# Side-chain replacements in a minibinder against RelE

An exposed β-strand poses a twofold chemical problem: a partner has to satisfy its backbone hydrogen bonds while accommodating the charged and nonpolar side chains around it. On the addiction module toxin RelE from Bacillales, such a strand lies among glutamates, leucines and aromatic rings. The binder here is a 70-residue miniprotein.

Target: MSEGEIEQSRKFVELSSFTSAWRQLGLTEDDLLELETILMKSPKAAPVIRGTGGLRKIRFAPSHTNKGKSGSYRVTYLDIDQEFLIILLVVFNKSESDNLSQAERNNLKKIVERLKTYYGGD

Starting binder: MVESPSEVIEIIERMLESGDPGKAVEIEISPEMFAKLLKALPPDLFDNFIIRYVEREGEPGELTIRRRKR

Structure prediction before any mutation:
Amino acid sequence: MSEGEIEQSRKFVELSSFTSAWRQLGLTEDDLLELETILMKSPKAAPVIRGTGGLRKIRFAPSHTNKGKSGSYRVTYLDIDQEFLIILLVVFNKSESDNLSQAERNNLKKIVERLKTYYGGD
Amino acid sequence: MVESPSEVIEIIERMLESGDPGKAVEIEISPEMFAKLLKALPPDLFDNFIIRYVEREGEPGELTIRRRKR
Repeated sequence: MSEGEIEQSRKFVELSSFTSAWRQLGLTEDDLLELETILMKSPKAAPVIRGTGGLRKIRFAPSHTNKGKSGSYRVTYLDIDQEFLIILLVVFNKSESDNLSQAERNNLKKIVERLKTYYGGD
Repeated sequence: MVESPSEVIEIIERMLESGDPGKAVEIEISPEMFAKLLKALPPDLFDNFIIRYVEREGEPGELTIRRRKR
């Protein structure tokens, strides 16, 4: 029996930072639906960012790139699988950000711990 | 303003009856009410929807419910 692999439905939470960045990057509602579908199929496929307590980073290339510019984005998210919940934290363009500093990773770890407490405290 | 999870569940049930894929309903809901909704939402029901909560600092957040395109 296939346990949970393909039908791992998830609910989604967007932090305000994610919503703002998504809009600033010109990404659309259809792009977001595409991302969410990808994440529901494989919530744990993307690697965990070292030192963040479980934050994952997925490469995302929206299908609707009609403008002649290739879009390649990174989305950071937290999968709280006991609650069937994915929290979308940040999105950025590859050309705008390369790597997170240790200080940034430490800050993300604190945010992740808070989110786990607030949303995963069942 | 939503005062119980059953109000949201009724909205979802009406959306199922319409059968209109891609339509979205947007509801202002407190983080506390969203947490109650998470516990109350039947698994079979949310499998047919994308359910998204957008946090807002110092305000109720926005719940979006959209029927999944299959």

At the start, the binder's second strand pairs with target F12 and E14, while its second and third helices lie against target S9, K11, V13, Y118 and Y119. All structures and effects described here come from computation, not measurement. Each design is compared with the baseline, the best design up to that point.

## Design 1: R52Y

Binder R52, on the pairing strand, rests against target F12 and L32 and forms salt bridges with E14, E29 and E36. The replacement is computed to be unfavorable, and the model cannot place the binder reliably. A bulky, rigid phenol probably suits this acidic pocket less well than a flexible cation. R52 stays.

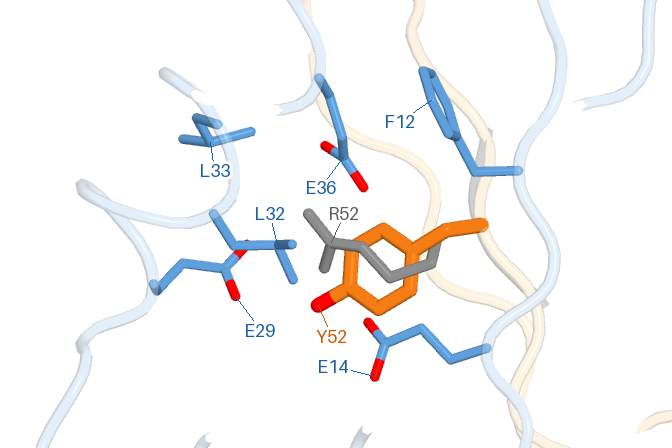
R52Y overlaid on the baseline pose near target F12, E14, E29 and E36, with the old side chain gray, the new one orange and target residues blue. Here and below, any dashes link polar atoms that lie close in one sampled model; some don't hold up in repeat predictions, and the text doesn't count them.

## Design 2: I50Y and R52H

On the same strand, binder I50 lies against target L33 and M40, and R52 bridges the glutamates. Predicted binding is essentially unchanged, so the baseline stands. Y50 touches only M40, while H52 contacts F12 and hydrogen-bonds to E36. The salt bridges appear dispensable in this pairing, perhaps because histidine offers a compact polar substitute.

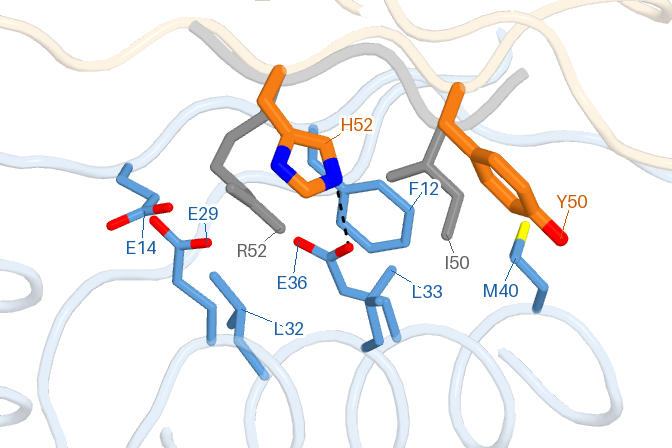
I50Y and R52H with target F12, L33, E36 and M40.

## Design 3: L41W

Binder L41 sits in a loop and only grazes target K11. Predicted affinity holds about level. The indole makes fuller contact with K11, but covering more of this flexible lysine apparently adds little, and L41 is retained.

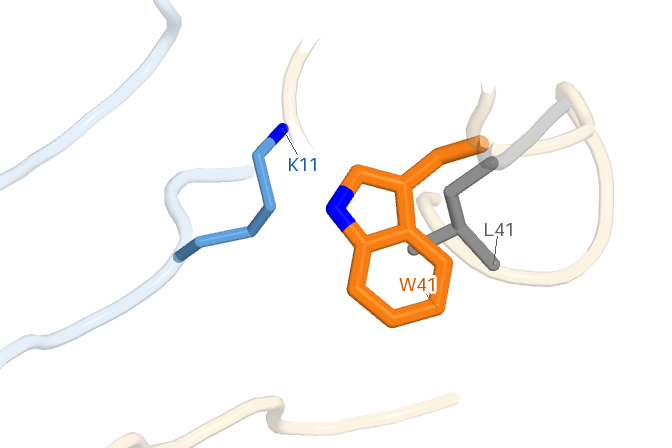
L41W beside target K11.

## Design 4: R66W

From the third strand, binder R66 contacts target L33 and pairs with E29. The replacement is computed to be neutral and is not kept. W66 lies against both residues without the salt bridge, and binder F46 loses touch with target S9. Added nonpolar contact may offset the lost charge pair.

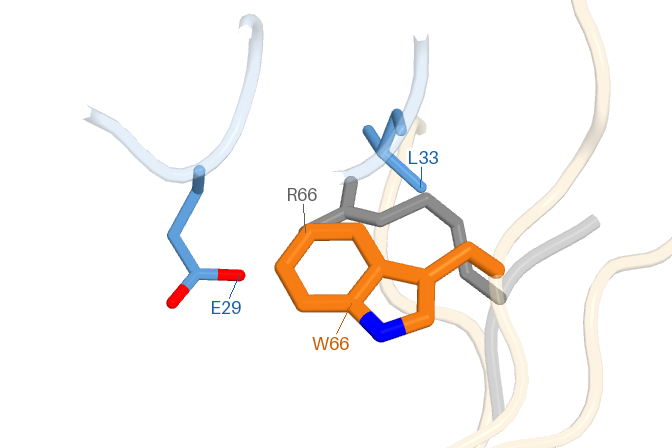
R66W with target E29 and L33.

## Design 5: I50L, R52Y and V54I

These binder strand residues meet target L33 and M40 (I50), F12 and the glutamates (R52), and E14 and T19 (V54). The design is predicted to bind more weakly and is set aside. No dependable pose emerges. R52Y is unfavorable alone and could account for the result, leaving the other replacements unresolved.

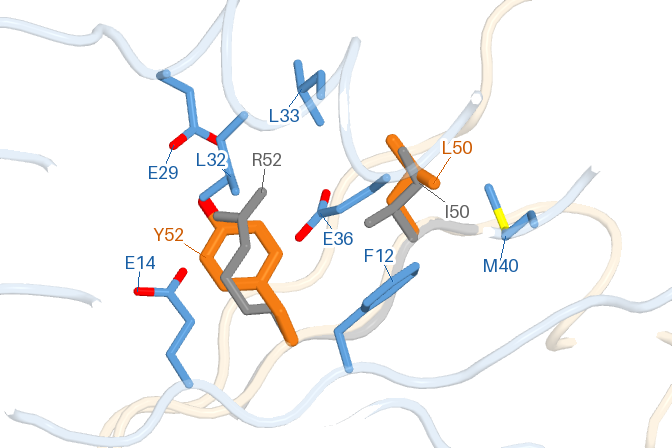
R52Y and I50L overlaid on the baseline pose near target F12, L33, E36 and M40.

## Design 6: Y53K and E55I

Binder Y53 makes backbone hydrogen bonds with target F12 and E14. E55, just past the strand, bonds to the E14 backbone and to Y119, and touches V13. Predicted affinity decreases sharply, and the binding geometry becomes uncertain. Swapping an aromatic ring for a charge near V13 may disturb the pairing, though E55I could contribute. Neither is kept.

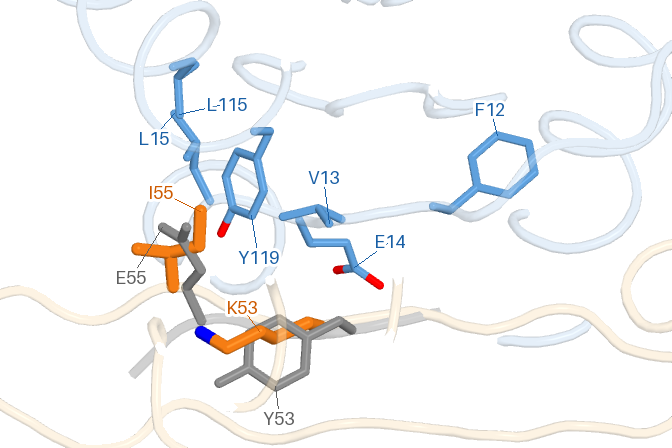
Y53K and E55I with target F12, V13, E14 and Y119.

## Design 7: R68S

Binder R68, near the C-terminus, rests on target M40. Predicted binding stays much the same. Serine makes no persistent target contact, which suggests that this peripheral interaction contributes little. The baseline keeps R68.

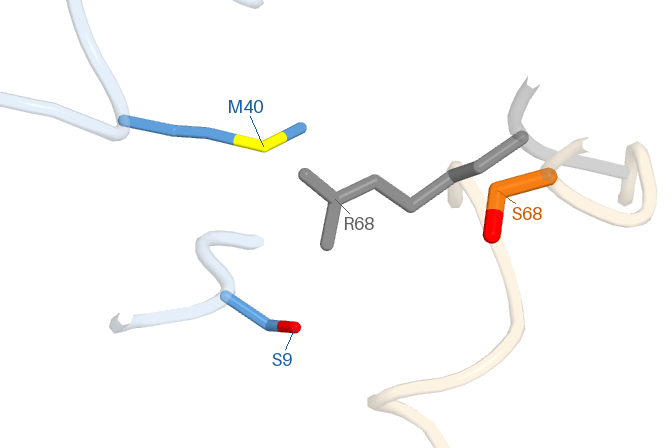
R68S near target S9 and M40.

## Design 8: D47N

In the third helix, binder D47 hydrogen-bonds to target S9. With asparagine, predicted affinity increases. N47 lies against S9 without that bond, so the contacts alone do not explain the gain. A neutral amide may be easier to accommodate than a carboxylate beside this acidic target. D47N enters the baseline.

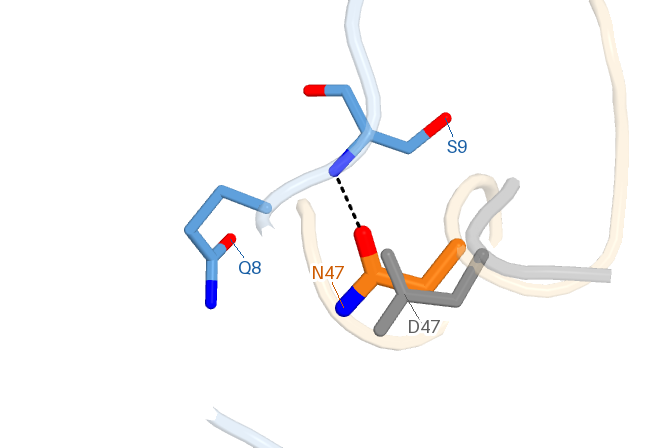
D47N with target Q8 and S9.

## Design 9: F46Y, N47D and V54P

Binder F46 touches target S9 and F84, N47 touches S9, and V54 meets E14 and T19. The combination is computed to be unfavorable and is dropped. Y46 shifts to K11, D47 regains its hydrogen bond, and P54 has no lasting contact. Undoing D47N probably costs something, and proline, lacking a backbone NH, may distort the strand.

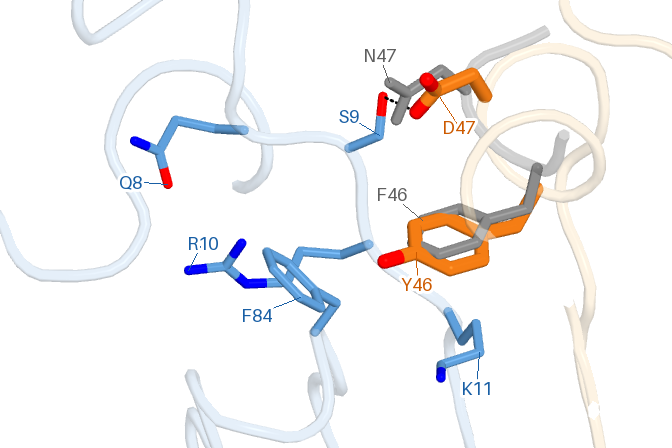
F46Y and N47D with target S9, K11 and F84.

## Design 10: F49W and I51T

On the pairing strand, binder F49 makes a backbone hydrogen bond with target S9, while I51 touches K11 and pairs with F12. Predicted binding is greatly reduced, with no trustworthy pose. A larger ring or a smaller, polar side chain could unsettle the packing that positions this strand, but their effects cannot be separated. The baseline is unaltered.

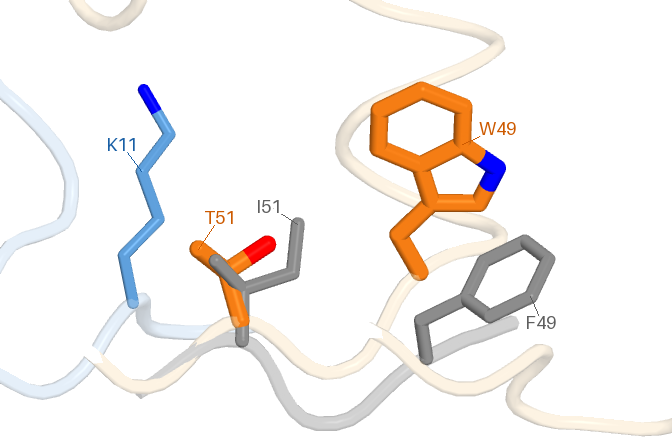
F49W and I51T near target K11.

## Design 11: F34W, L38M and P43R

In the second helix, binder F34 contacts target V13 and Y119, and L38 contacts K11, L85 and Y119. P43, in the third helix, skims F84. This design is predicted to bind more tightly, and all three replacements carry forward.

W34 rests on V13. M38 keeps leucine's partners, reaches E83 and makes a backbone hydrogen bond with K11, while R43 meets I6 and F84. Binder P31 and E32 lose contact with target Y118. Fuller coverage around target E83 to L85 may outweigh that loss, although no single replacement can be credited.

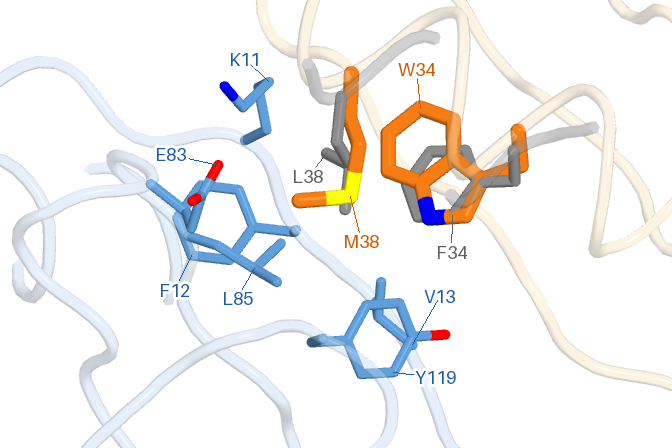
F34W and L38M with target K11, V13, E83, L85 and Y119.

## Design 12: K39R, I51Q and E57I

Binder K39 forms a salt bridge with target E83, I51 pairs with F12, and loop residue E57 brushes S16. The set is computed to be strongly unfavorable and is discarded. The model finds no settled pose. As in design 10, position 51 becomes polar, which makes it a suspect without isolating it.

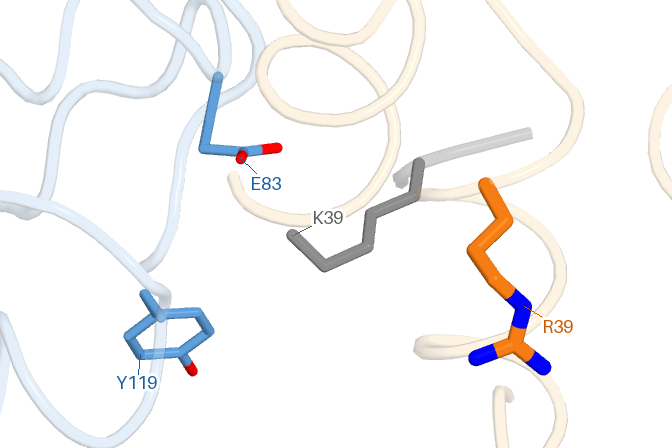
K39R overlaid on the baseline pose near target E83 and Y119.

## Design 13: R52Y and V54Q

Binder R52 spans target F12, L32 and the glutamates, while V54 contacts E14 and T19. Predicted affinity decreases, so the baseline holds. Y52 keeps F12 and L32 but none of the glutamates. Q54 hydrogen-bonds to E14, which apparently cannot make up for tyrosine's poor match to the acidic pocket.

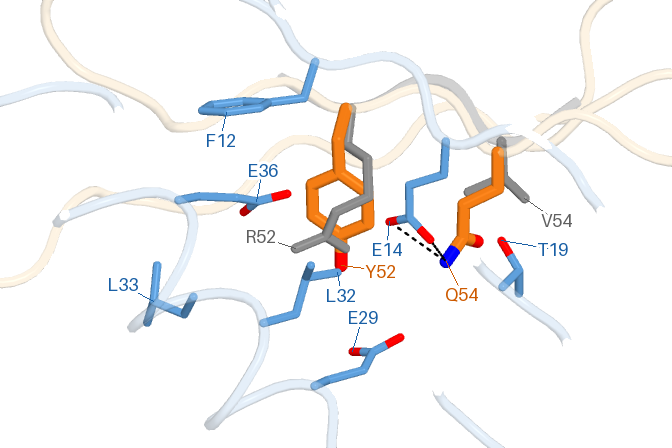
R52Y and V54Q with target F12, E14, T19, E29, L32 and E36.

## Design 14: E55V

Binder E55 touches target V13 and hydrogen-bonds to Y119 and the E14 backbone. Predicted binding is about the same, and E55 remains. Valine preserves the backbone bond and lies against E14 and L15, so the bond to Y119 seems expendable. This points tentatively to Y53K as the larger problem in design 6.

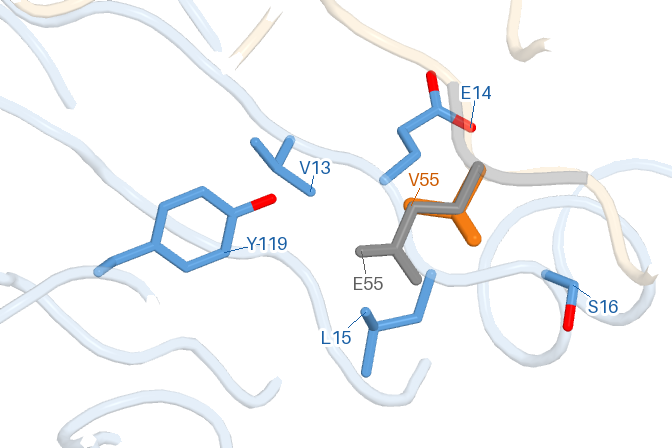
E55V with target V13, E14, L15 and Y119.

## Design 15: Y53F and V54T

Binder Y53 pairs with target F12 and E14, and V54 lies against E14 and T19. Predicted binding is improved, and both replacements join the baseline. F53 maintains the pairing and contacts V13, T54 hydrogen-bonds to E14, and binder E55 loses its bond to Y119. Threonine plausibly helps by adding a hydroxyl to valine's strand-friendly branched shape, but the gain belongs to the pair.

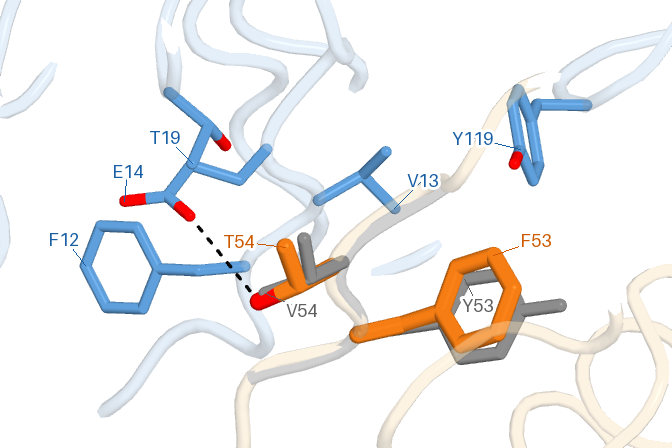
Y53F and V54T with target F12, V13, E14 and T19.

## Design 16: R43Y

Binder R43, in the third helix, leans on target F84. The replacement is computed to be favorable. Y43 contacts S9 as well as F84, and its flat ring probably fits against the phenylalanine better than a mobile, charged chain. Y43 carries forward.

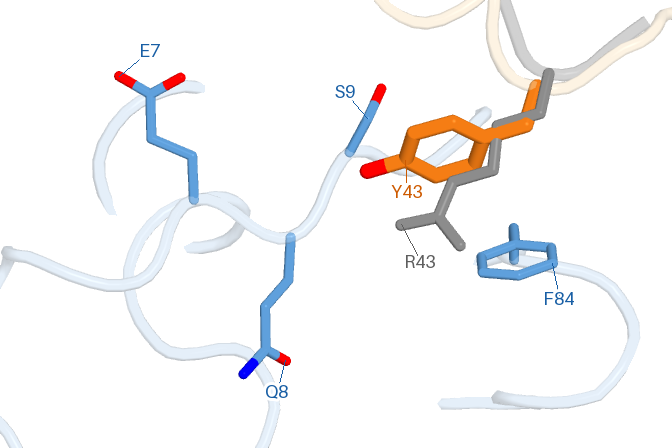
R43Y with target S9 and F84.

## Design 17: E3D, Y43R and E57P

Binder E3 has no regular target contact, Y43 touches target S9 and F84, and E57 lightly meets S16. The design is predicted to bind much more weakly and is not adopted. D3 stays clear of the target, R43 retains only F84, and P57 rests on S16. Reversing R43Y likely explains part of the loss, and proline may also strain the loop.

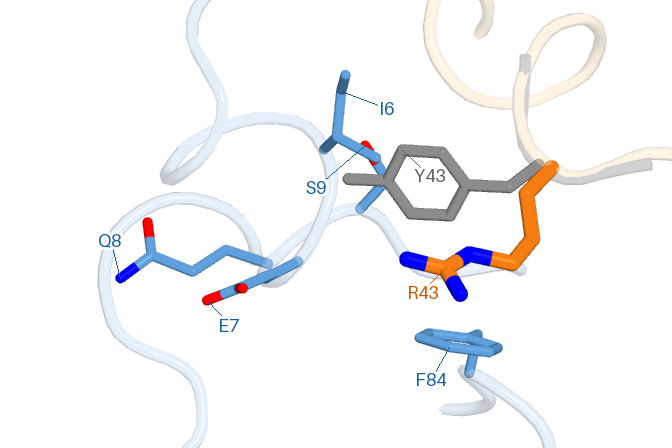
Y43R with target S9 and F84.

## Design 18: E26K

Binder E26, on the first strand, makes no sustained contact with the target. Predicted affinity barely moves. K26 makes none either, so the charge reversal is probably too remote to matter. E26 stays.

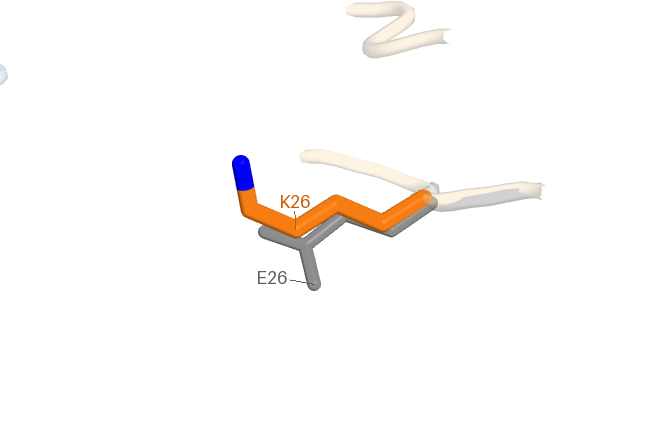
E26K, with no target residue close enough to draw.

## Design 19: E32K and F53L

Binder E32, in the second helix, just reaches target Y118, and F53 pairs with F12 and E14. Predicted affinity decreases steeply, and neither replacement is kept. K32 has no stable contact, while L53 preserves the pairing and touches V13. Binder P31 loses its backbone bond to target Y118, and M38 loses its bond to K11 and its contact with E83. Either the charge reversal or the missing ring might shift the second helix.

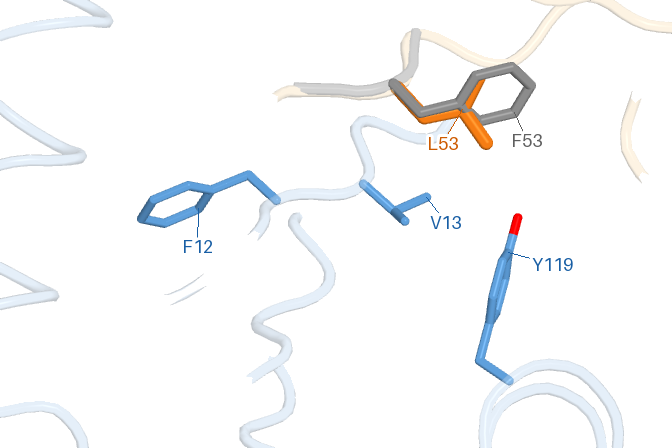
F53L with target F12, V13 and Y119.

## The resulting binder

Design 16 is the best overall and is predicted to bind far more tightly than the start, with a confidently modelled interface. It carries F34W, L38M, P43Y, D47N, Y53F and V54T.

Final binder: MVESPSEVIEIIERMLESGDPGKAVEIEISPEMWAKLMKALPYDLFNNFIIRFTEREGEPGELTIRRRKR

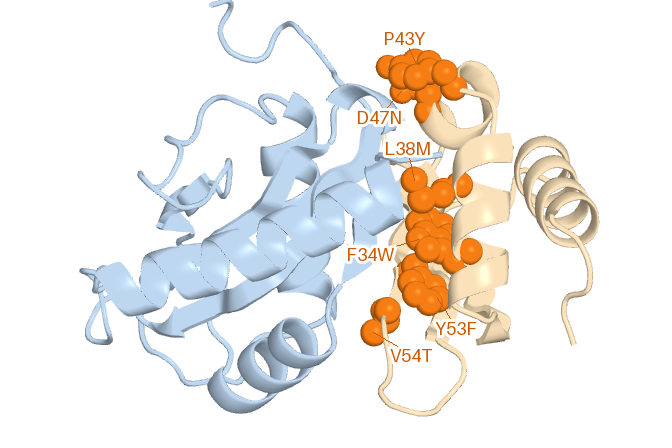
The final complex, with the target pale blue, the binder pale orange and side chains that differ from the start as orange spheres.

## What this target wants

The predictions favor a strand whose backbone pairs with target F12 and E14 through binder positions 51, 53 and 55. Along it, they favor isoleucine at 51, an aromatic ring at 53 and threonine at 54 facing E14, although these preferences come from combined replacements. Arginine at 52 suits the pocket of target F12, E29 and E36, with histidine tolerated alongside Y50.

On the helices, the favored arrangement has large nonpolar residues at 34 and 38 covering target V13, K11, L85 and Y119, with K39 beside E83. The clearest individual preferences are tyrosine over arginine at 43, against target F84, and asparagine over aspartate at 47, beside S9. Positions 26, 41, 55, 66 and 68 each tolerate the single replacement tried.

The predictions argue most directly against tyrosine at 52. With less certainty, they also disfavor polar residues at 51, lysine or leucine at 53, and proline at 54 or 57.